Substitutions in a minibinder directed at MraZ

The target is the transcriptional regulator MraZ from candidate phyla bacteria, possibly a single domain of it: MAEYLSHIKMIIGEYKQRINEKNRIAFPKKFREELGDALIITKGYEGCLVIMSPDQWEKIIADSTSGPFVSGIVRDTSRFLLASASELQLDSQGRFVVPSFLIDYAEIKVEGTFLGLGRWVELWGNDKWELKKKEVEENSSEVGEKLSKISISDNGGKS

The starting design is a 94-residue minibinder: DSSSSNEFYVFRVKLKNEKEVKEWAKLATEFLSKGENAFYLLTYKGQKRIIAIRRDGDRYRILVLDENGKLLALFNVPEKQLYELLRIYVESIQ

Folding the sequences together gives this model.
Amino acid sequence: MAEYLSHIKMIIGEYKQRINEKNRIAFPKKFREELGDALIITKGYEGCLVIMSPDQWEKIIADSTSGPFVSGIVRDTSRFLLASASELQLDSQGRFVVPSFLIDYAEIKVEGTFLGLGRWVELWGNDKWELKKKEVEENSSEVGEKLSKISISDNGGKS
Amino acid sequence: DSSSSNEFYVFRVKLKNEKEVKEWAKLATEFLSKGENAFYLLTYKGQKRIIAIRRDGDRYRILVLDENGKLLALFNVPEKQLYELLRIYVESIQ
Repeated sequence: MAEYLSHIKMIIGEYKQRINEKNRIAFPKKFREELGDALIITKGYEGCLVIMSPDQWEKIIADSTSGPFVSGIVRDTSRFLLASASELQLDSQGRFVVPSFLIDYAEIKVEGTFLGLGRWVELWGNDKWELKKKEVEENSSEVGEKLSKISISDNGGKS
Repeated sequence: DSSSSNEFYVFRVKLKNEKEVKEWAKLATEFLSKGENAFYLLTYKGQKRIIAIRRDGDRYRILVLDENGKLLALFNVPEKQLYELLRIYVESIQ
């Protein structure tokens, strides 16, 4: 049923950061500690940005989980995104400048939200992130309703 | 370790029916109750999900992605709701 594969460090979490008037934003320290300094930033799906280590990305692409045809399509898409990537240059305080075309793409204004997704990070403009969260919460509303009903029943049944 | 809040056990999980969903949800809850974090590569009804579960105080933060990394769901629940959340979410996969 469950097969143990490994025990590794992953970045999971949500961190909100302000962007200043020079388009400079702090990369979360916990993410930097795990991913290191050799990072790239590129456009992601759905209007977010993706930050990753190129070495980690190459390993993900090399590991097929869905068969040759699907792996080939994923690999081609990933090569396109990586070819458009920019090097993420952190200053001594762990901050970087977001290129203007990426600011425009992600619609980052006052705040950005960094979302850790295991071995890569997404950076969202706050307004887009709040909309995405609402969409995801609406898609999960049935689960929440069922969970609330079970919790009420269990509490009433246990004295 | 004290910095181990970023350390995850990675599991591959292949479930065939609702009985296995319930069994997995129970075992996962027992494992996570020890204070560990887990990253489940889960398959059910031919659908793939990445379910990342991190303990944050007395609650669990749960992030669900599809196989392409698209965010599908976010949950933040107390420990006593973890089993039912995992069971209900996975049973709802179409």

The binder's first strand and the preceding loop pair with target Met1 to Met10 through backbone hydrogen bonds. Later strands and a loop meet target Leu117, Trp120, Trp129 and Val136, while the binder's second helix lies against target Val143, Lys146, Leu147 and Ile150. All structures and effects come from a prediction model, and real binding may differ. Each trial modifies the incumbent, the best binder so far, and is compared with it.

Trial 1. Leu65Gln is predicted to be neutral. On the binder's fourth strand, leucine contacts target Leu117 and Trp120, whereas glutamine only grazes target Arg119. Binder Arg54 also loses its hydrogen bond to the backbone of target Ile12. These contacts appear dispensable, and the starting design remains the incumbent.

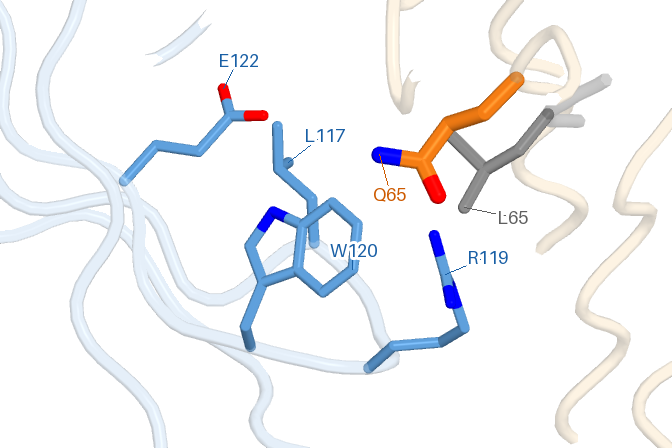
Leu65Gln near target Leu117, Arg119 and Trp120, with the old side chain gray, the new one orange and target residues blue. The close-ups each come from a single predicted structure, whose polar contacts are dashed; the text counts only contacts that most of the models share.

Trial 2. Val10Ala + Phe39Leu leaves predicted affinity about level and is not kept. On the first strand, alanine gives up valine's packing against target Leu5 and Ile8 but preserves the backbone hydrogen bonds, which may matter more. On the second strand, leucine contacts target Met10 as phenylalanine does.

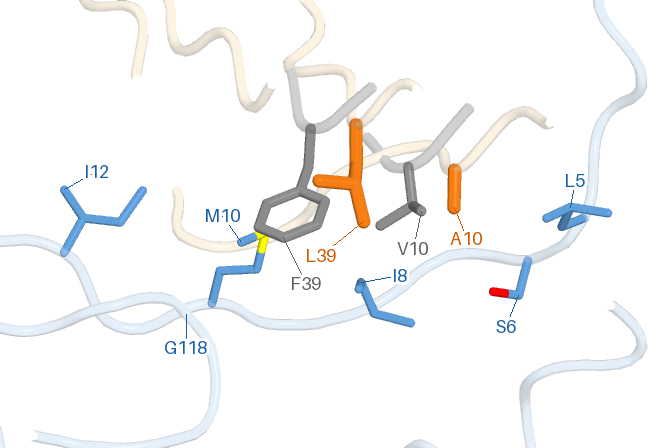
Val10Ala + Phe39Leu with target Leu5, Ser6, Ile8 and Met10.

Trial 3. Lys48Leu is expected to bind about as well as the incumbent, which stays. The third-strand lysine has no steady partner and leucine only brushes target Pro68, suggesting a peripheral position.

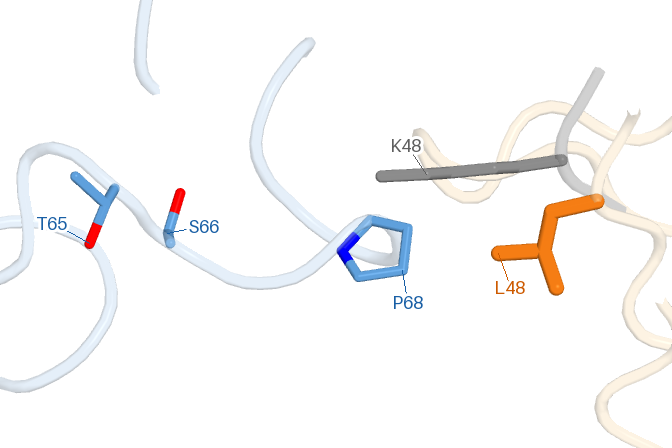
Lys48Leu with target Thr65, Ser66 and Pro68.

Trial 4. Ile50Gln is predicted to stabilize the complex and is carried forward. Isoleucine, on the third strand, makes no consistent target contact, while glutamine hydrogen-bonds to the backbone of target Val70. A longer, more flexible side chain plausibly reaches a surface that isoleucine cannot.

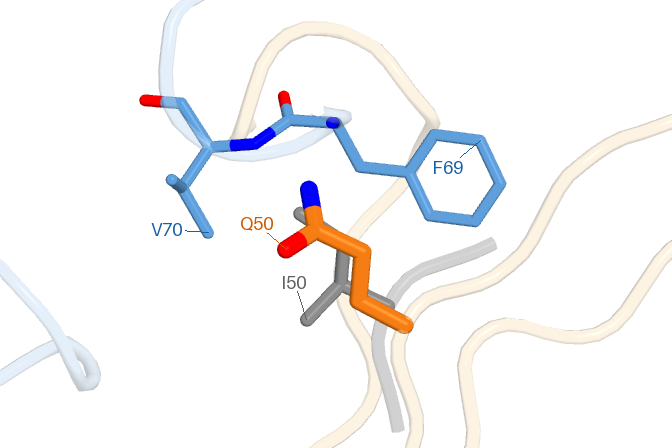
Ile50Gln with target Phe69 and Val70.

Trial 5. With Val10Thr, predicted affinity is essentially unchanged, and valine stays. Threonine, similarly shaped but polar, keeps the backbone bonds and the packing against target Leu5, though not against target Ser6 and Ile8. As with alanine, strand pairing seems to tolerate reduced side-chain contact here.

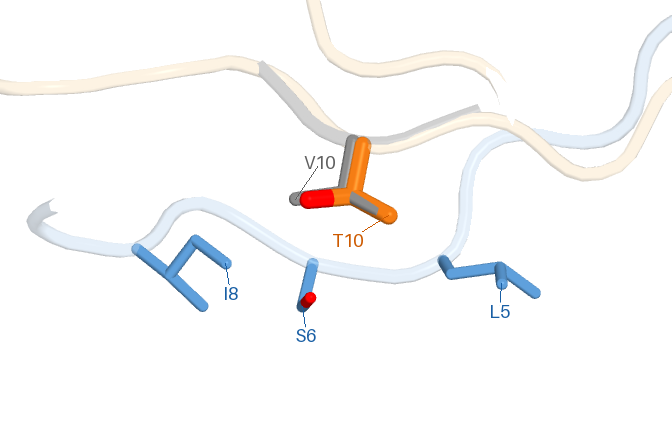
Val10Thr with target Leu5, Ser6 and Ile8.

Trial 6. Ser4Trp + Leu71Met + Glu84Leu is predicted to be deleterious and is dropped. Binder loop position 4 makes marginal contact either way, and binder Met71 preserves its loop's contacts with target Trp129 and Val136. On the second helix, glutamate rests against target Ile150, which leucine only skims. That loss may contribute, but no substitution is isolated.

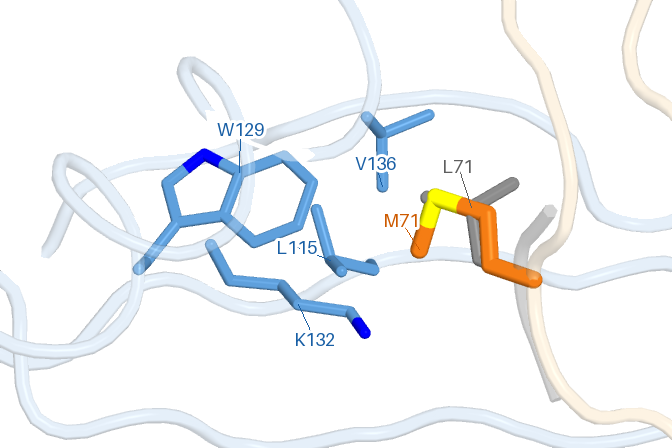
Leu71Met with target Leu115, Trp129, Lys132 and Val136.

Trial 7. Leu72Val has a neutral predicted effect and is not adopted. Both side chains, on the fifth strand, lie at the fringe of the target helix bearing Val136, so there is probably little to gain or lose.

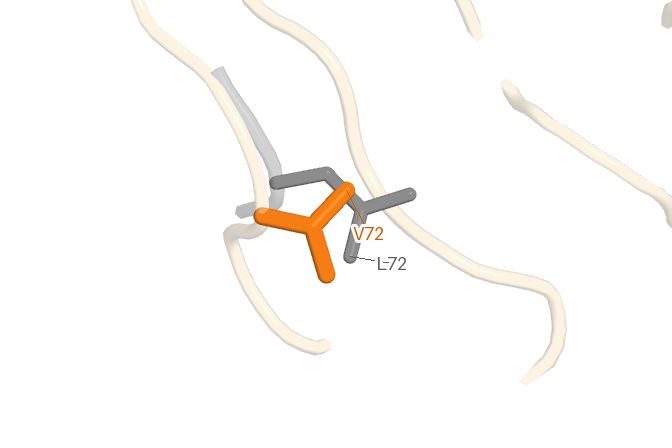
Leu72Val, with no target residue near enough to draw.

Trial 8. Phe39Met + Leu41Ile is expected to be neither a stronger nor a weaker binder, so the incumbent stands. Both second-strand positions stay hydrophobic and keep their roles, the first against target Met10 and the second just within reach of target Leu5.

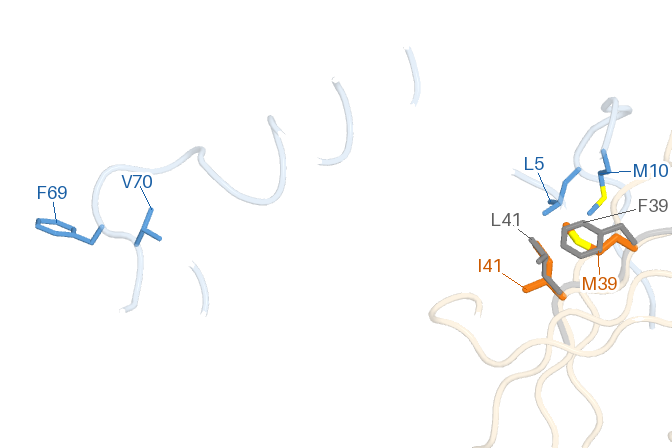
Phe39Met + Leu41Ile with target Leu5, Met10, Phe69 and Val70.

Trial 9. Glu20Arg + Gln50Met is predicted to be neutral and is not retained. On the first helix, arginine engages target Met1 more fully than glutamate. Methionine exchanges the hydrogen bond to target Val70 for packing against target Phe69. Reaching this patch may matter more than the kind of contact, although the arginine could be masking a loss.

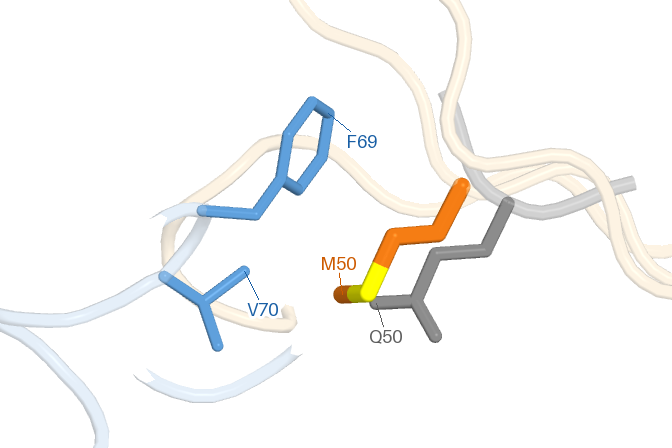
Gln50Met with target Phe69 and Val70.

Trial 10. With Glu7Thr + Leu27Glu + Gln81Phe, predicted affinity rises, giving a new incumbent. On the first strand, threonine keeps contact with target His7 but loses target Lys9. The new first-helix glutamate lightly meets target Met1 and Ala2, where leucine has no steady contact. On the second helix, phenylalanine replaces a hydrogen bond to target Ser151 with packing against that residue and target Leu147. The added nonpolar contact may help, but the three contributions cannot be separated.

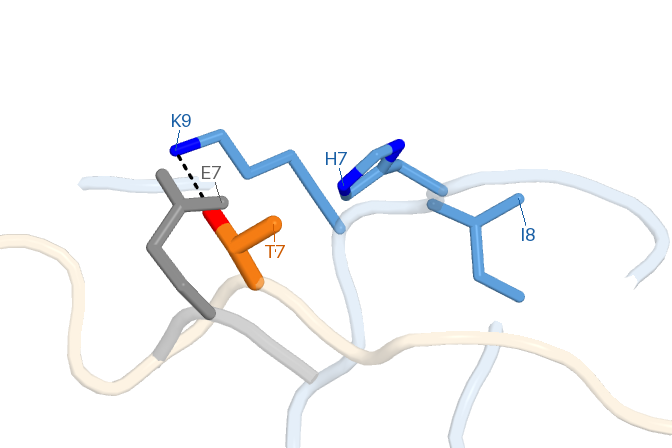
Glu7Thr with target His7, Ile8 and Lys9.

Trial 11. Thr7Asp + Arg54Gln is predicted to bind more tightly and becomes the incumbent. Aspartate forms a salt bridge with target Lys9 that threonine cannot make. On the third strand, glutamine stays against target Ile12, losing arginine's hydrogen bond to that backbone but removing a positive charge near target Lys30. Better charge matching at either position could explain the gain.

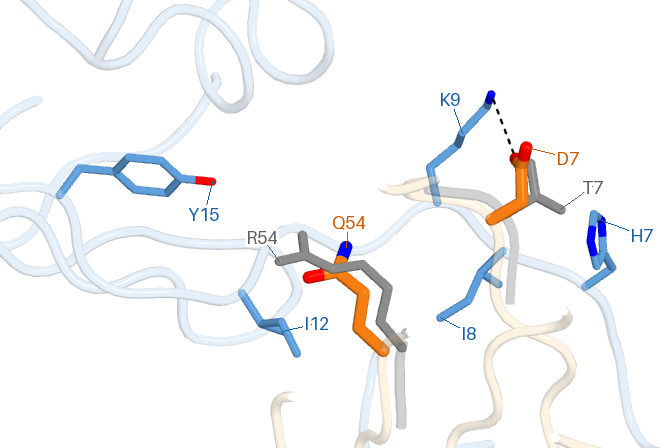
Thr7Asp + Arg54Gln with target His7, Lys9, Ile12 and Tyr15.

Trial 12. Leu71Lys + Phe81Val is expected to be a weaker binder and is set aside. Lysine forms salt bridges with target Glu46 and Glu122 and meets target Leu115 and Leu117, but abandons target Trp129 and Val136. The smaller valine loses phenylalanine's contact with target Ser151. The new charge pairs apparently do not repay the lost packing, though either substitution could be responsible.

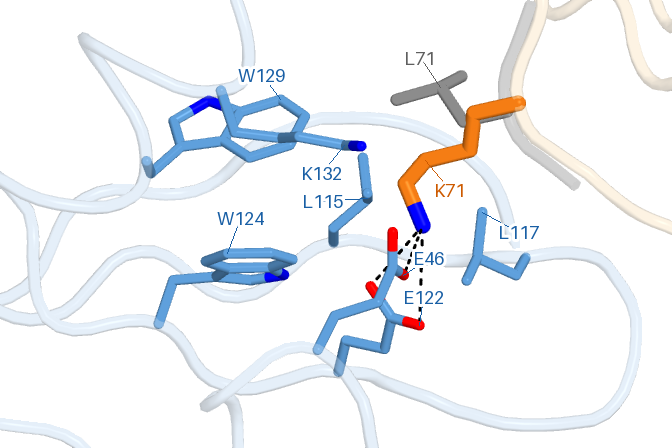
Leu71Lys with target Glu46, Leu115, Leu117, Glu122 and Trp129.

Trial 13. Ala52Tyr + Glu84Leu is predicted to destabilize the complex severely and is discarded. The third-strand alanine touches target Ile12, and tyrosine extends to target Met10 and Gly118 as well. Leucine keeps target Ile150 and adds target Leu147, while binder Tyr89 loses target Val143. These mostly expanded contacts do not explain the result. Tyrosine may crowd the interface, and Glu84Leu, shared with trial 6, is also suspect.

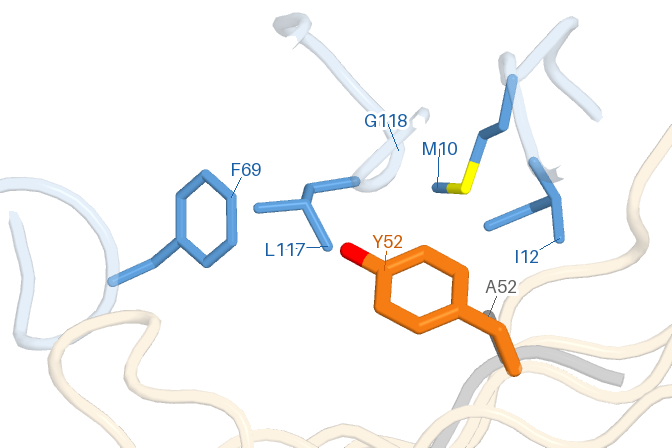
Ala52Tyr with target Met10, Ile12 and Gly118.

Trial 14. Lys80Glu hardly moves predicted affinity, and the incumbent is unchanged. The second-helix lysine has only glancing contact with target Lys158, and glutamate finds no steady partner despite the reversed charge.

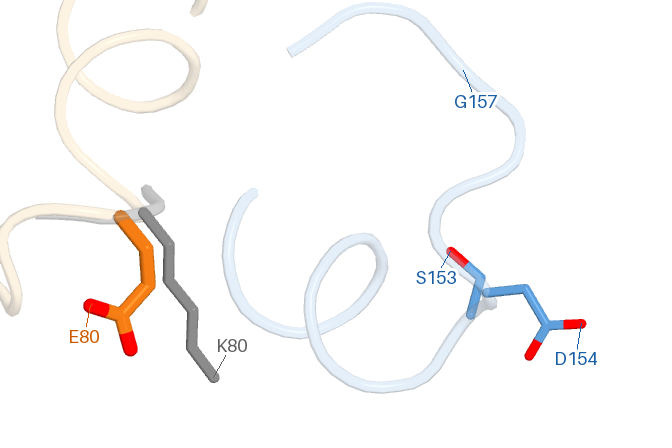
Lys80Glu with target Ser153, Asp154 and Gly157.

Trial 15. With Lys26Val + Leu65Arg + Ile88Arg, predicted affinity falls sharply, and the set is rejected. Binder position 26, on the first helix, stays out of contact. Binder Arg65 hydrogen-bonds to the backbone of target Leu117, a residue leucine only grazes. On the second helix, binder Arg88 keeps isoleucine's contact with target Val143 but loses target Lys146. Elsewhere, binder Asn6 loses target Glu34, and binder Asp7 its packing against target Lys9. Placing charges beside nonpolar surfaces may be costly, but no single cause is established.

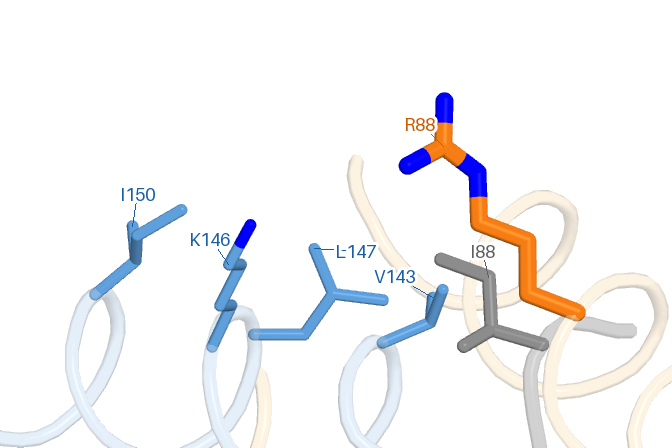
Ile88Arg with target Val143, Lys146, Leu147 and Ile150.

The best design is that of trial 11, predicted to bind far more tightly than the start, with a confidently modelled interface. It differs from the start by Glu7Asp + Leu27Glu + Ile50Gln + Arg54Gln + Gln81Phe: DSSSSNDFYVFRVKLKNEKEVKEWAKEATEFLSKGENAFYLLTYKGQKRQIAIQRDGDRYRILVLDENGKLLALFNVPEKFLYELLRIYVESIQ

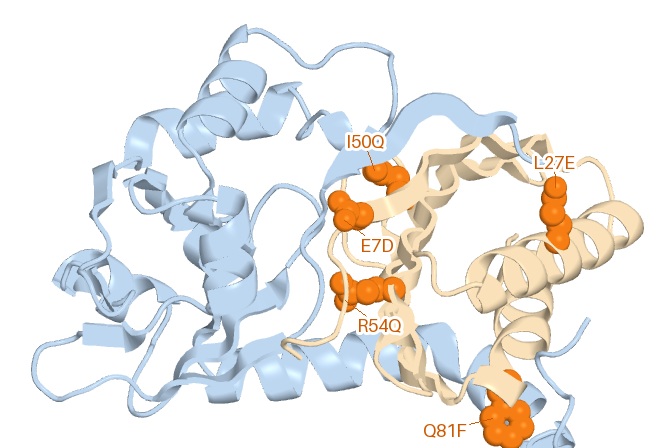
The final complex, with the target pale blue, the binder pale orange and side chains that differ from the start as orange spheres.

The predictions favor a binder whose residues 6 to 12 pair with the target's N-terminal strand, with latitude in the side chain at binder position 10. Nonpolar residues support this pairing: binder Phe8 and Phe39 against target Met10, Leu71 against target Trp129 and Val136, and Phe75, Ile88 and Tyr89 around target Val143. Binder position 50 favors a long, flexible side chain, with glutamine the only individually demonstrated predicted gain. In combination, the predictions favor aspartate at binder position 7 facing target Lys9, uncharged glutamine at 54, and phenylalanine at 81 together with glutamate at 27. On evidence from combined substitutions only, they argue against a bulky residue at binder position 52, leucine at 84, and positive charge at 65, 71 or 88, even where it adds a hydrogen bond or salt bridge.